# Designing a minibinder for an integrating conjugative element protein

A tryptophan on one of the target's helices lies between a stretch of helical surface and a set of strands. The target is an integrating conjugative element protein from Steroidobacter agaridevorans, and the 63-residue binder reaches both regions with two helices and a long tail. Every structure and outcome here comes from computation, and no affinity has been measured.

Target: MTACALAFEASARAAEIWVITDREHPMEMAPGVRLIELDAPARIKAELSSKLPSDPAQASLIAQQRLKRGGSELQERLATAYQGVIGAWSLGVTKVPAIVVDRRYVLYGETNIARALASVEDYRQRTQR

Starting binder, the initial working design: SPGEDFMRRFAERWARVPGESFLEYLQEMSDDNEELLAQEPPSEVVVVRNDPSAVNYFGAPDR

The predicted pose of the binder on its target:
Amino acid sequence: MTACALAFEASARAAEIWVITDREHPMEMAPGVRLIELDAPARIKAELSSKLPSDPAQASLIAQQRLKRGGSELQERLATAYQGVIGAWSLGVTKVPAIVVDRRYVLYGETNIARALASVEDYRQRTQR
Amino acid sequence: SPGEDFMRRFAERWARVPGESFLEYLQEMSDDNEELLAQEPPSEVVVVRNDPSAVNYFGAPDR
């Protein structure tokens, strides 16, 4: 337990950081953070629906060809996009841009990751006392 | 939970896409997602900072 717990706790002590954005609030990324773009499902849908003929039967055939070409990678791309939006919504995140630390602390309007982490640490110290 | 229900429907509907219209699938999932996001979200996070520069993304339209 102890050796595995120490290795696990060392890995778990690294903060989990989600950056919640959309195309109108671009942010510079850092290694190891999760980017959630709330408009990603809509953008993927628009991409898959783009440049389709007005004839519905032809449009459907082309869309099915795009599905076949995309395969499991397309499914994963869509699932990831929806999981991000659902994840942010399920935590109660309502505004962009935002930084979420450890799926618990949200900093709205914050774009600097180091500042967000310092703010969370300060908050934890004030409230755990 | 509504989020888990949504992702379950995503997977179930995806399994049937070869026999159905992919465009209808995309629209149905988009409609389901908009319906979910219009609900009041759970209150799970602690707000450490609430800068007024942040803009609402989910919730009732301001109309």

## 1. L36→I

Q: Binder L36, in helix 2, rests against target I86 and the tryptophan, W89. Is L36→I predicted to improve on the working design?

A: No, it is a step backward. Isoleucine keeps both partners, but binder E20 loses its backbone hydrogen bond to target Q64. Branching close to the backbone may suit this helical position less well.

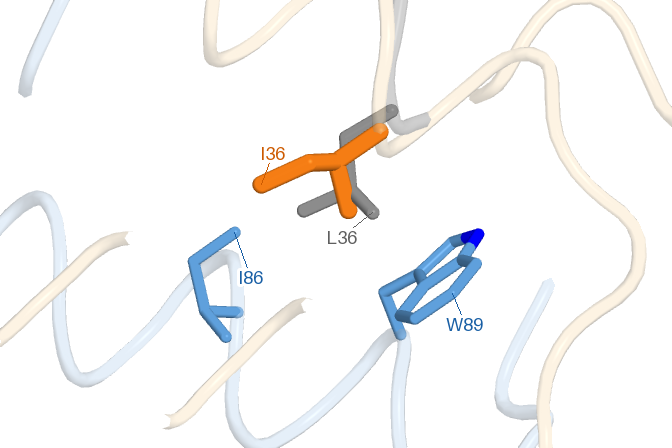
L36→I beside target I86 and W89, with the old side chain gray, the new one orange and target residues blue. Each close-up shows one of several predicted models, with close polar atoms joined by dashes; a bond that most other predictions lack is treated as absent in the text.

## 2. M7→N

Q: Binder M7, in helix 1, touches target Y82 and Q83. What does M7→N do to predicted affinity?

A: It reduces it. Asparagine finds no lasting partner, and helix 2 contacts rearrange. It is probably too short and polar to replace methionine.

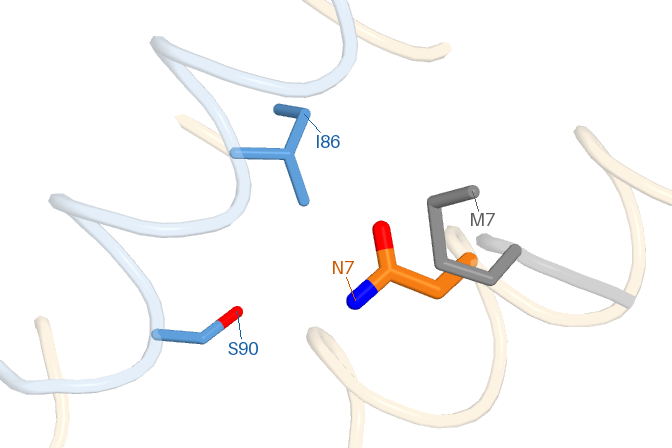
M7→N with target I86 and S90, the old binder overlaid on the new pose.

## 3. L36→Q

Q: Does L36→Q, replacing the binder leucine against target I86 and W89, raise, lower or preserve predicted binding?

A: It lowers it sharply. Glutamine holds neither partner, and binder P2 also leaves W89. With the milder isoleucine loss, this suggests that nonpolar character matters most here and shape comes second.

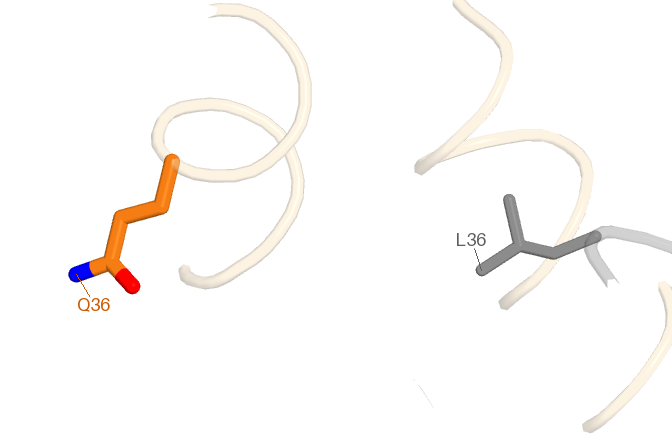
L36→Q, the old binder overlaid on the new pose, with no target residue near enough to draw.

## 4. L26→Q

Q: Binder L26, in helix 2, lies against target K45 and L48. Should L26→Q be avoided?

A: Yes, predicted binding drops. Glutamine only grazes target K45 and L78, and binder L23 loses target L52 and A59. Leucine probably helps seat this part of the helix.

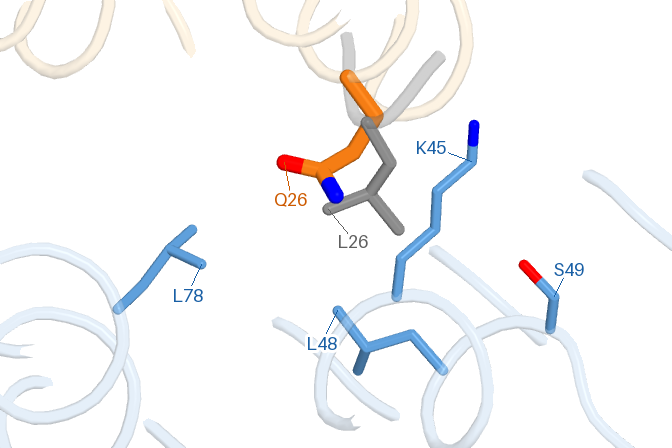
L26→Q among target K45, L48, S49 and L78.

## 5. V47→W

Q: Binder V47, in the tail, contacts target strand residues V106 and Y108. What is the likely effect of V47→W?

A: Likely a large loss in binding. The complex cannot be modelled reliably, so new contacts are unknown. Tryptophan may be too bulky where the tail runs along the strand.

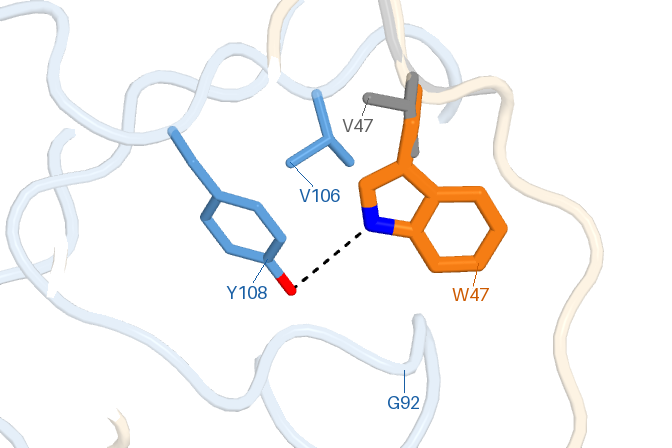
V47→W near target G92, V106 and Y108.

## 6. L26→A

Q: L26→A shortens the binder side chain touching target K45 and L48. Is it predicted to enhance affinity, reduce it or be neutral?

A: Affinity-reducing. Alanine keeps K45 but loses L48, so a nonpolar side chain apparently needs enough reach as well.

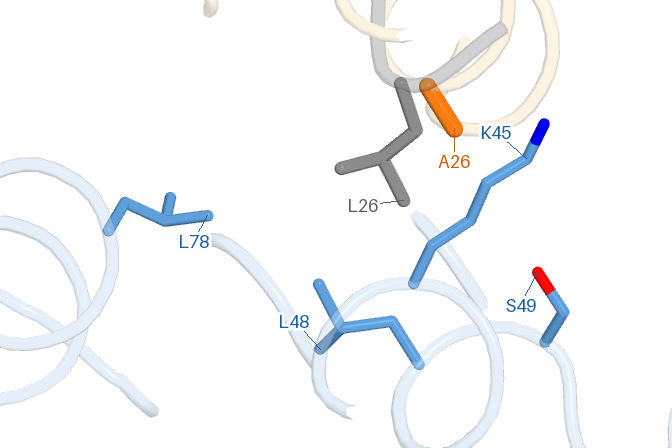
L26→A with target K45, L48, S49 and L78.

## 7. L26→D

Q: Is L26→D, an acid in place of the binder leucine beside target K45 and L48, a predicted improvement?

A: No, a step backward. Aspartate forms a salt bridge with K45, but the L48 contact goes and binder L23 loses target L52, A59 and A63. All three replacements give up L48, and the charge pair seems unable to compensate.

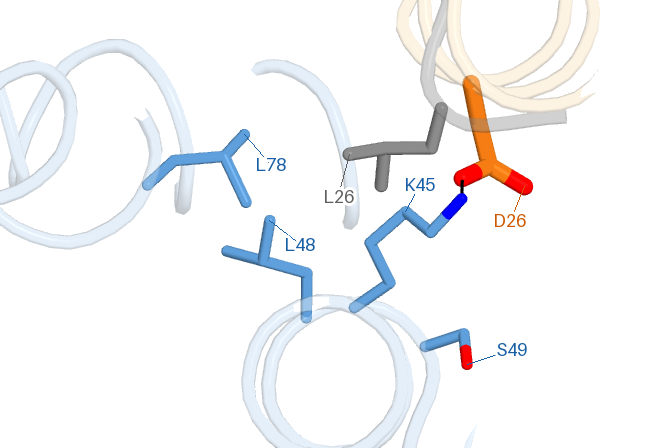
L26→D with target K45, L48, S49 and L78.

## 8. Q27→F

Q: Binder Q27, in helix 2, hydrogen-bonds to target K45. What does Q27→F do to computed affinity?

A: It reduces it. Phenylalanine lies against K45 but cannot accept that bond. Although binder S30 gains one to K45, the lysine seems to prefer a polar partner at 27.

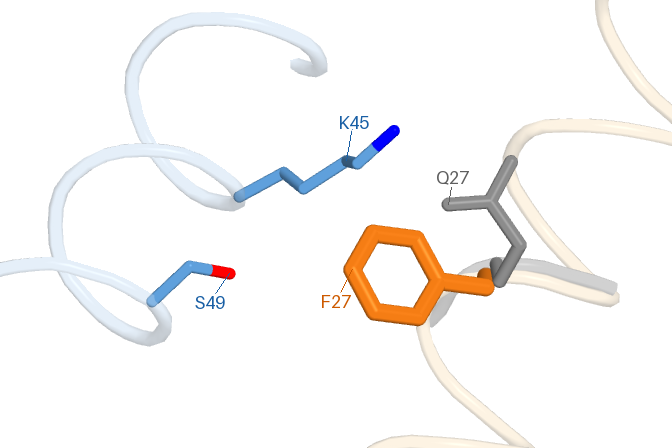
Q27→F near target K45 and S49.

## 9. E28→Q

Q: Binder E28, in helix 2, has no consistent target partner. Does E28→Q raise, lower or preserve modelled binding?

A: It raises it, and the change joins the working design. Glutamine has no partner either; binder F10 gains target Q75 while binder M7 loses target Y82. Removing a negative charge may help, but the contacts do not explain the gain.

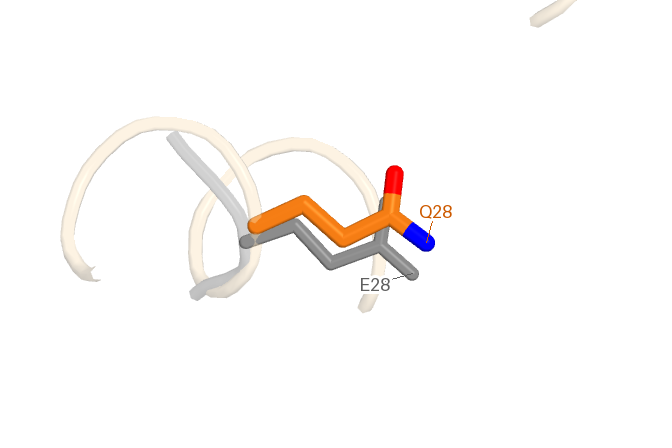
E28→Q, with no target residue near enough to draw.

## 10. V55→M

Q: Binder V55, in the tail, forms a backbone hydrogen bond with target V96. Should V55→M be avoided?

A: Not necessarily; it is predicted to be neutral, and valine stays. Methionine keeps the bond, which does not involve the side chain.

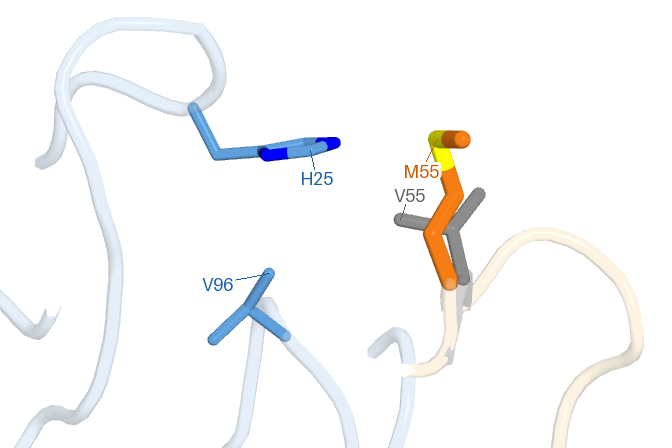
V55→M near target H25 and V96.

## 11. N50→T

Q: Binder N50, in the tail, hydrogen-bonds to target K95. What is the likely effect of N50→T?

A: Likely a loss in binding. Threonine touches target K95 and Y108 but drops the hydrogen bond, which the added contact apparently cannot replace.

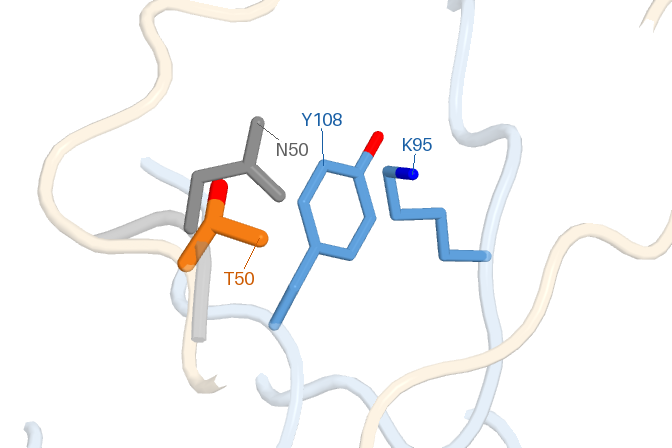
N50→T beside target K95 and Y108.

## 12. N33→L

Q: Binder N33, in helix 2, touches target Y82. How is N33→L predicted to rank: enhancing, reducing or neutral?

A: Affinity-enhancing, so it is carried forward with Q28. Leucine keeps Y82 and adds target P41 and V85, probably filling a nonpolar patch that suited asparagine poorly. The tail also adjusts: binder S43 bonds to target S90, while binder E44 releases target L91.

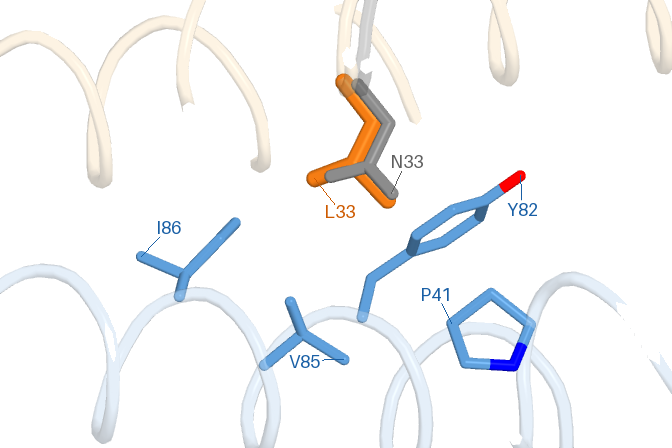
N33→L among target P41, Y82, V85 and I86.

## 13. R49→A

Q: Binder R49, in the tail, touches target L107, shares a backbone bond with Y108 and forms a salt bridge with E110, near the target's like-charged R115. Is R49→A a predicted improvement?

A: No, roughly equal, and arginine stays. Alanine retains the L107 contact and the backbone bond. Losing the attraction to E110 may be offset by relieving repulsion from R115.

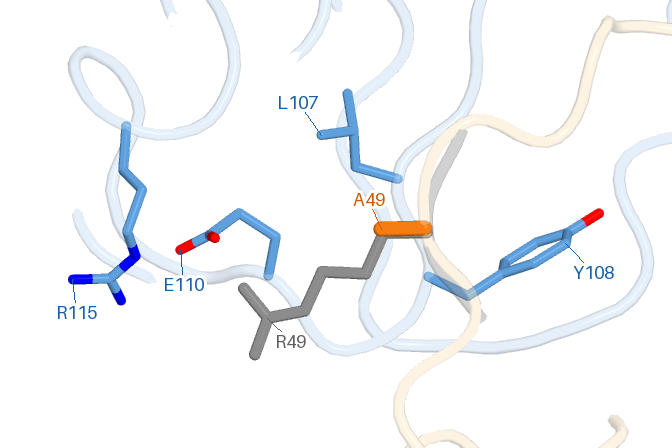
R49→A with target L107, Y108, E110 and R115.

## 14. V55→A

Q: What does V55→A, at the binder's backbone link to target V96, do to expected affinity?

A: It leaves it about the same, and valine stays. The bond survives, as it does with methionine, so side-chain size seems to matter little.

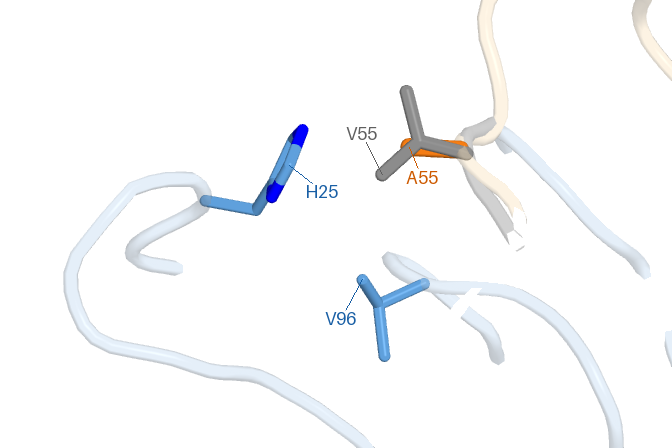
V55→A near target H25 and V96.

## 15. L37→Y

Q: Binder L37, in helix 2, nestles against target V85 and W89. Does L37→Y raise, lower or preserve predicted binding?

A: It lowers it greatly. Tyrosine keeps both partners, but binder F58, which shares them, loses target L38, and binder F22 loses target L74. The larger ring may crowd this cluster and disturb the wider fit.

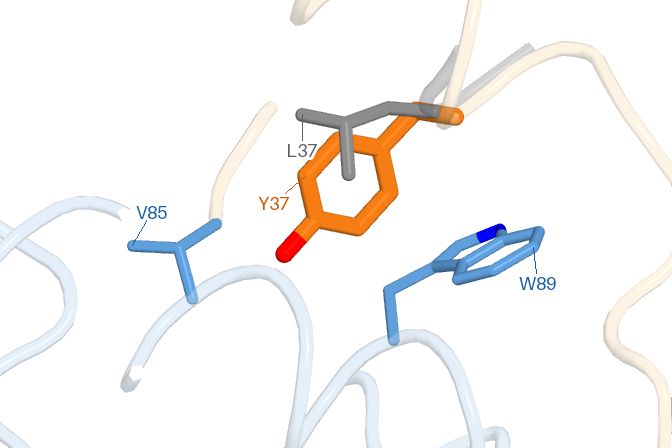
L37→Y against target V85 and W89.

## 16. L23→Q

Q: Binder L23, in helix 2, meets target L52, A59 and A63. Should L23→Q be avoided?

A: Yes, modelled binding drops. Glutamine keeps none of these contacts, probably because a wholly nonpolar patch offers its amide little.

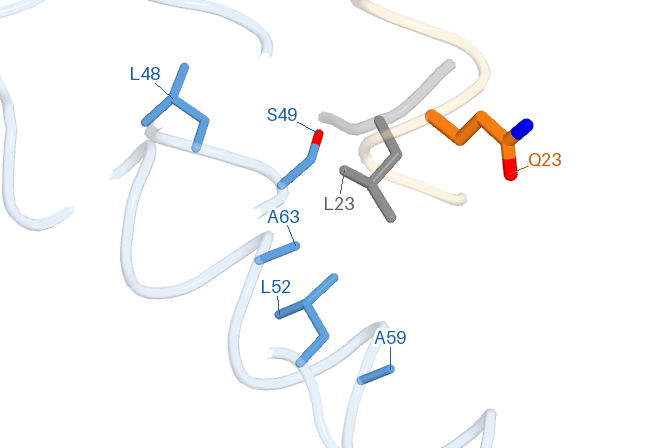
L23→Q with target L48, S49, L52, A59 and A63.

## 17. R49→P

Q: Binder R49 engages target L107, Y108 and E110. What is the likely effect of R49→P?

A: Likely a loss in binding. Proline touches target Y123 instead, and the backbone bond to Y108 disappears. Since alanine is tolerated, proline's missing amide hydrogen and rigid ring are likelier causes than the lost salt bridge.

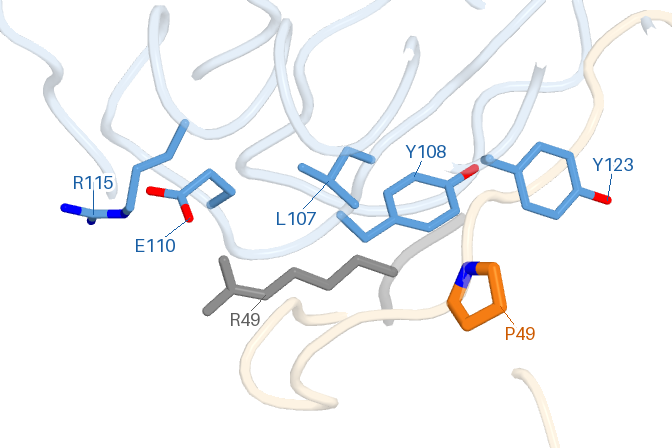
R49→P with target L107, Y108, E110, R115 and Y123.

## 18. P18→T

Q: Binder P18, in the loop between the helices, makes no regular target contact. Is P18→T predicted to enhance affinity, reduce it or be neutral?

A: Affinity-enhancing, and it is kept. Threonine only brushes target L67, too little to explain the gain. A more flexible loop may let the helices settle better.

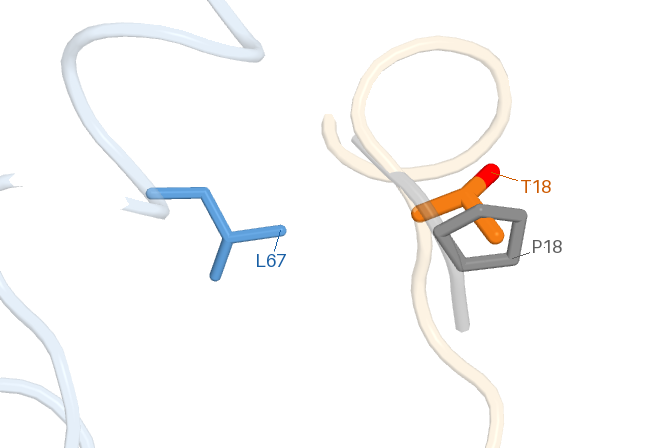
P18→T near target L67.

## What the target wants

The best design combines E28→Q, N33→L and P18→T. It is predicted to bind far better than the starting binder, with a confidently modelled interface.

Final binder: SPGEDFMRRFAERWARVTGESFLEYLQQMSDDLEELLAQEPPSEVVVVRNDPSAVNYFGAPDR

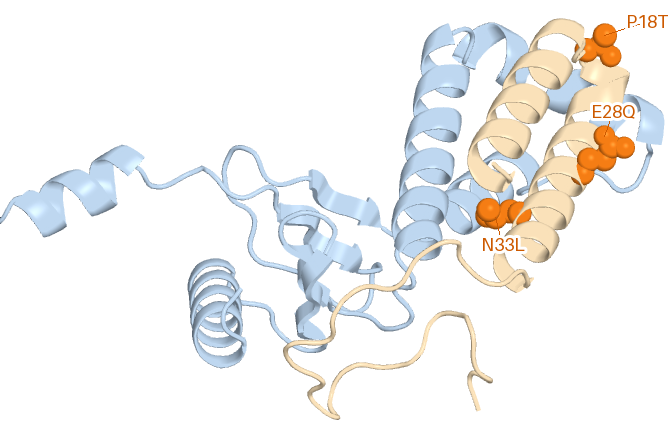
The final complex, target pale blue and binder pale orange, with the changed side chains as orange spheres.

On the target's helices, the predictions favor nonpolar side chains of the right size: leucine at binder 23, 26, 33, 36 and 37, and methionine at 7. Polar replacements at 7, 23, 26 and 36 fare worse, as do alanine at 26, isoleucine at 36 and tyrosine at 37. Binder F6, F10, W14, F22, Y57 and F58 also make modelled contacts, but are untested.

The target's K45 and K95 appear to want hydrogen-bond partners, supplied by binder Q27 and N50. Along the target's strands, the predictions favor a tail with intact backbone bonds, avoiding tryptophan at binder 47 and proline at 49, while 49 tolerates alanine and 55 accepts alanine or methionine. At the margins, they favor binder Q28 and T18, for reasons the contacts leave open.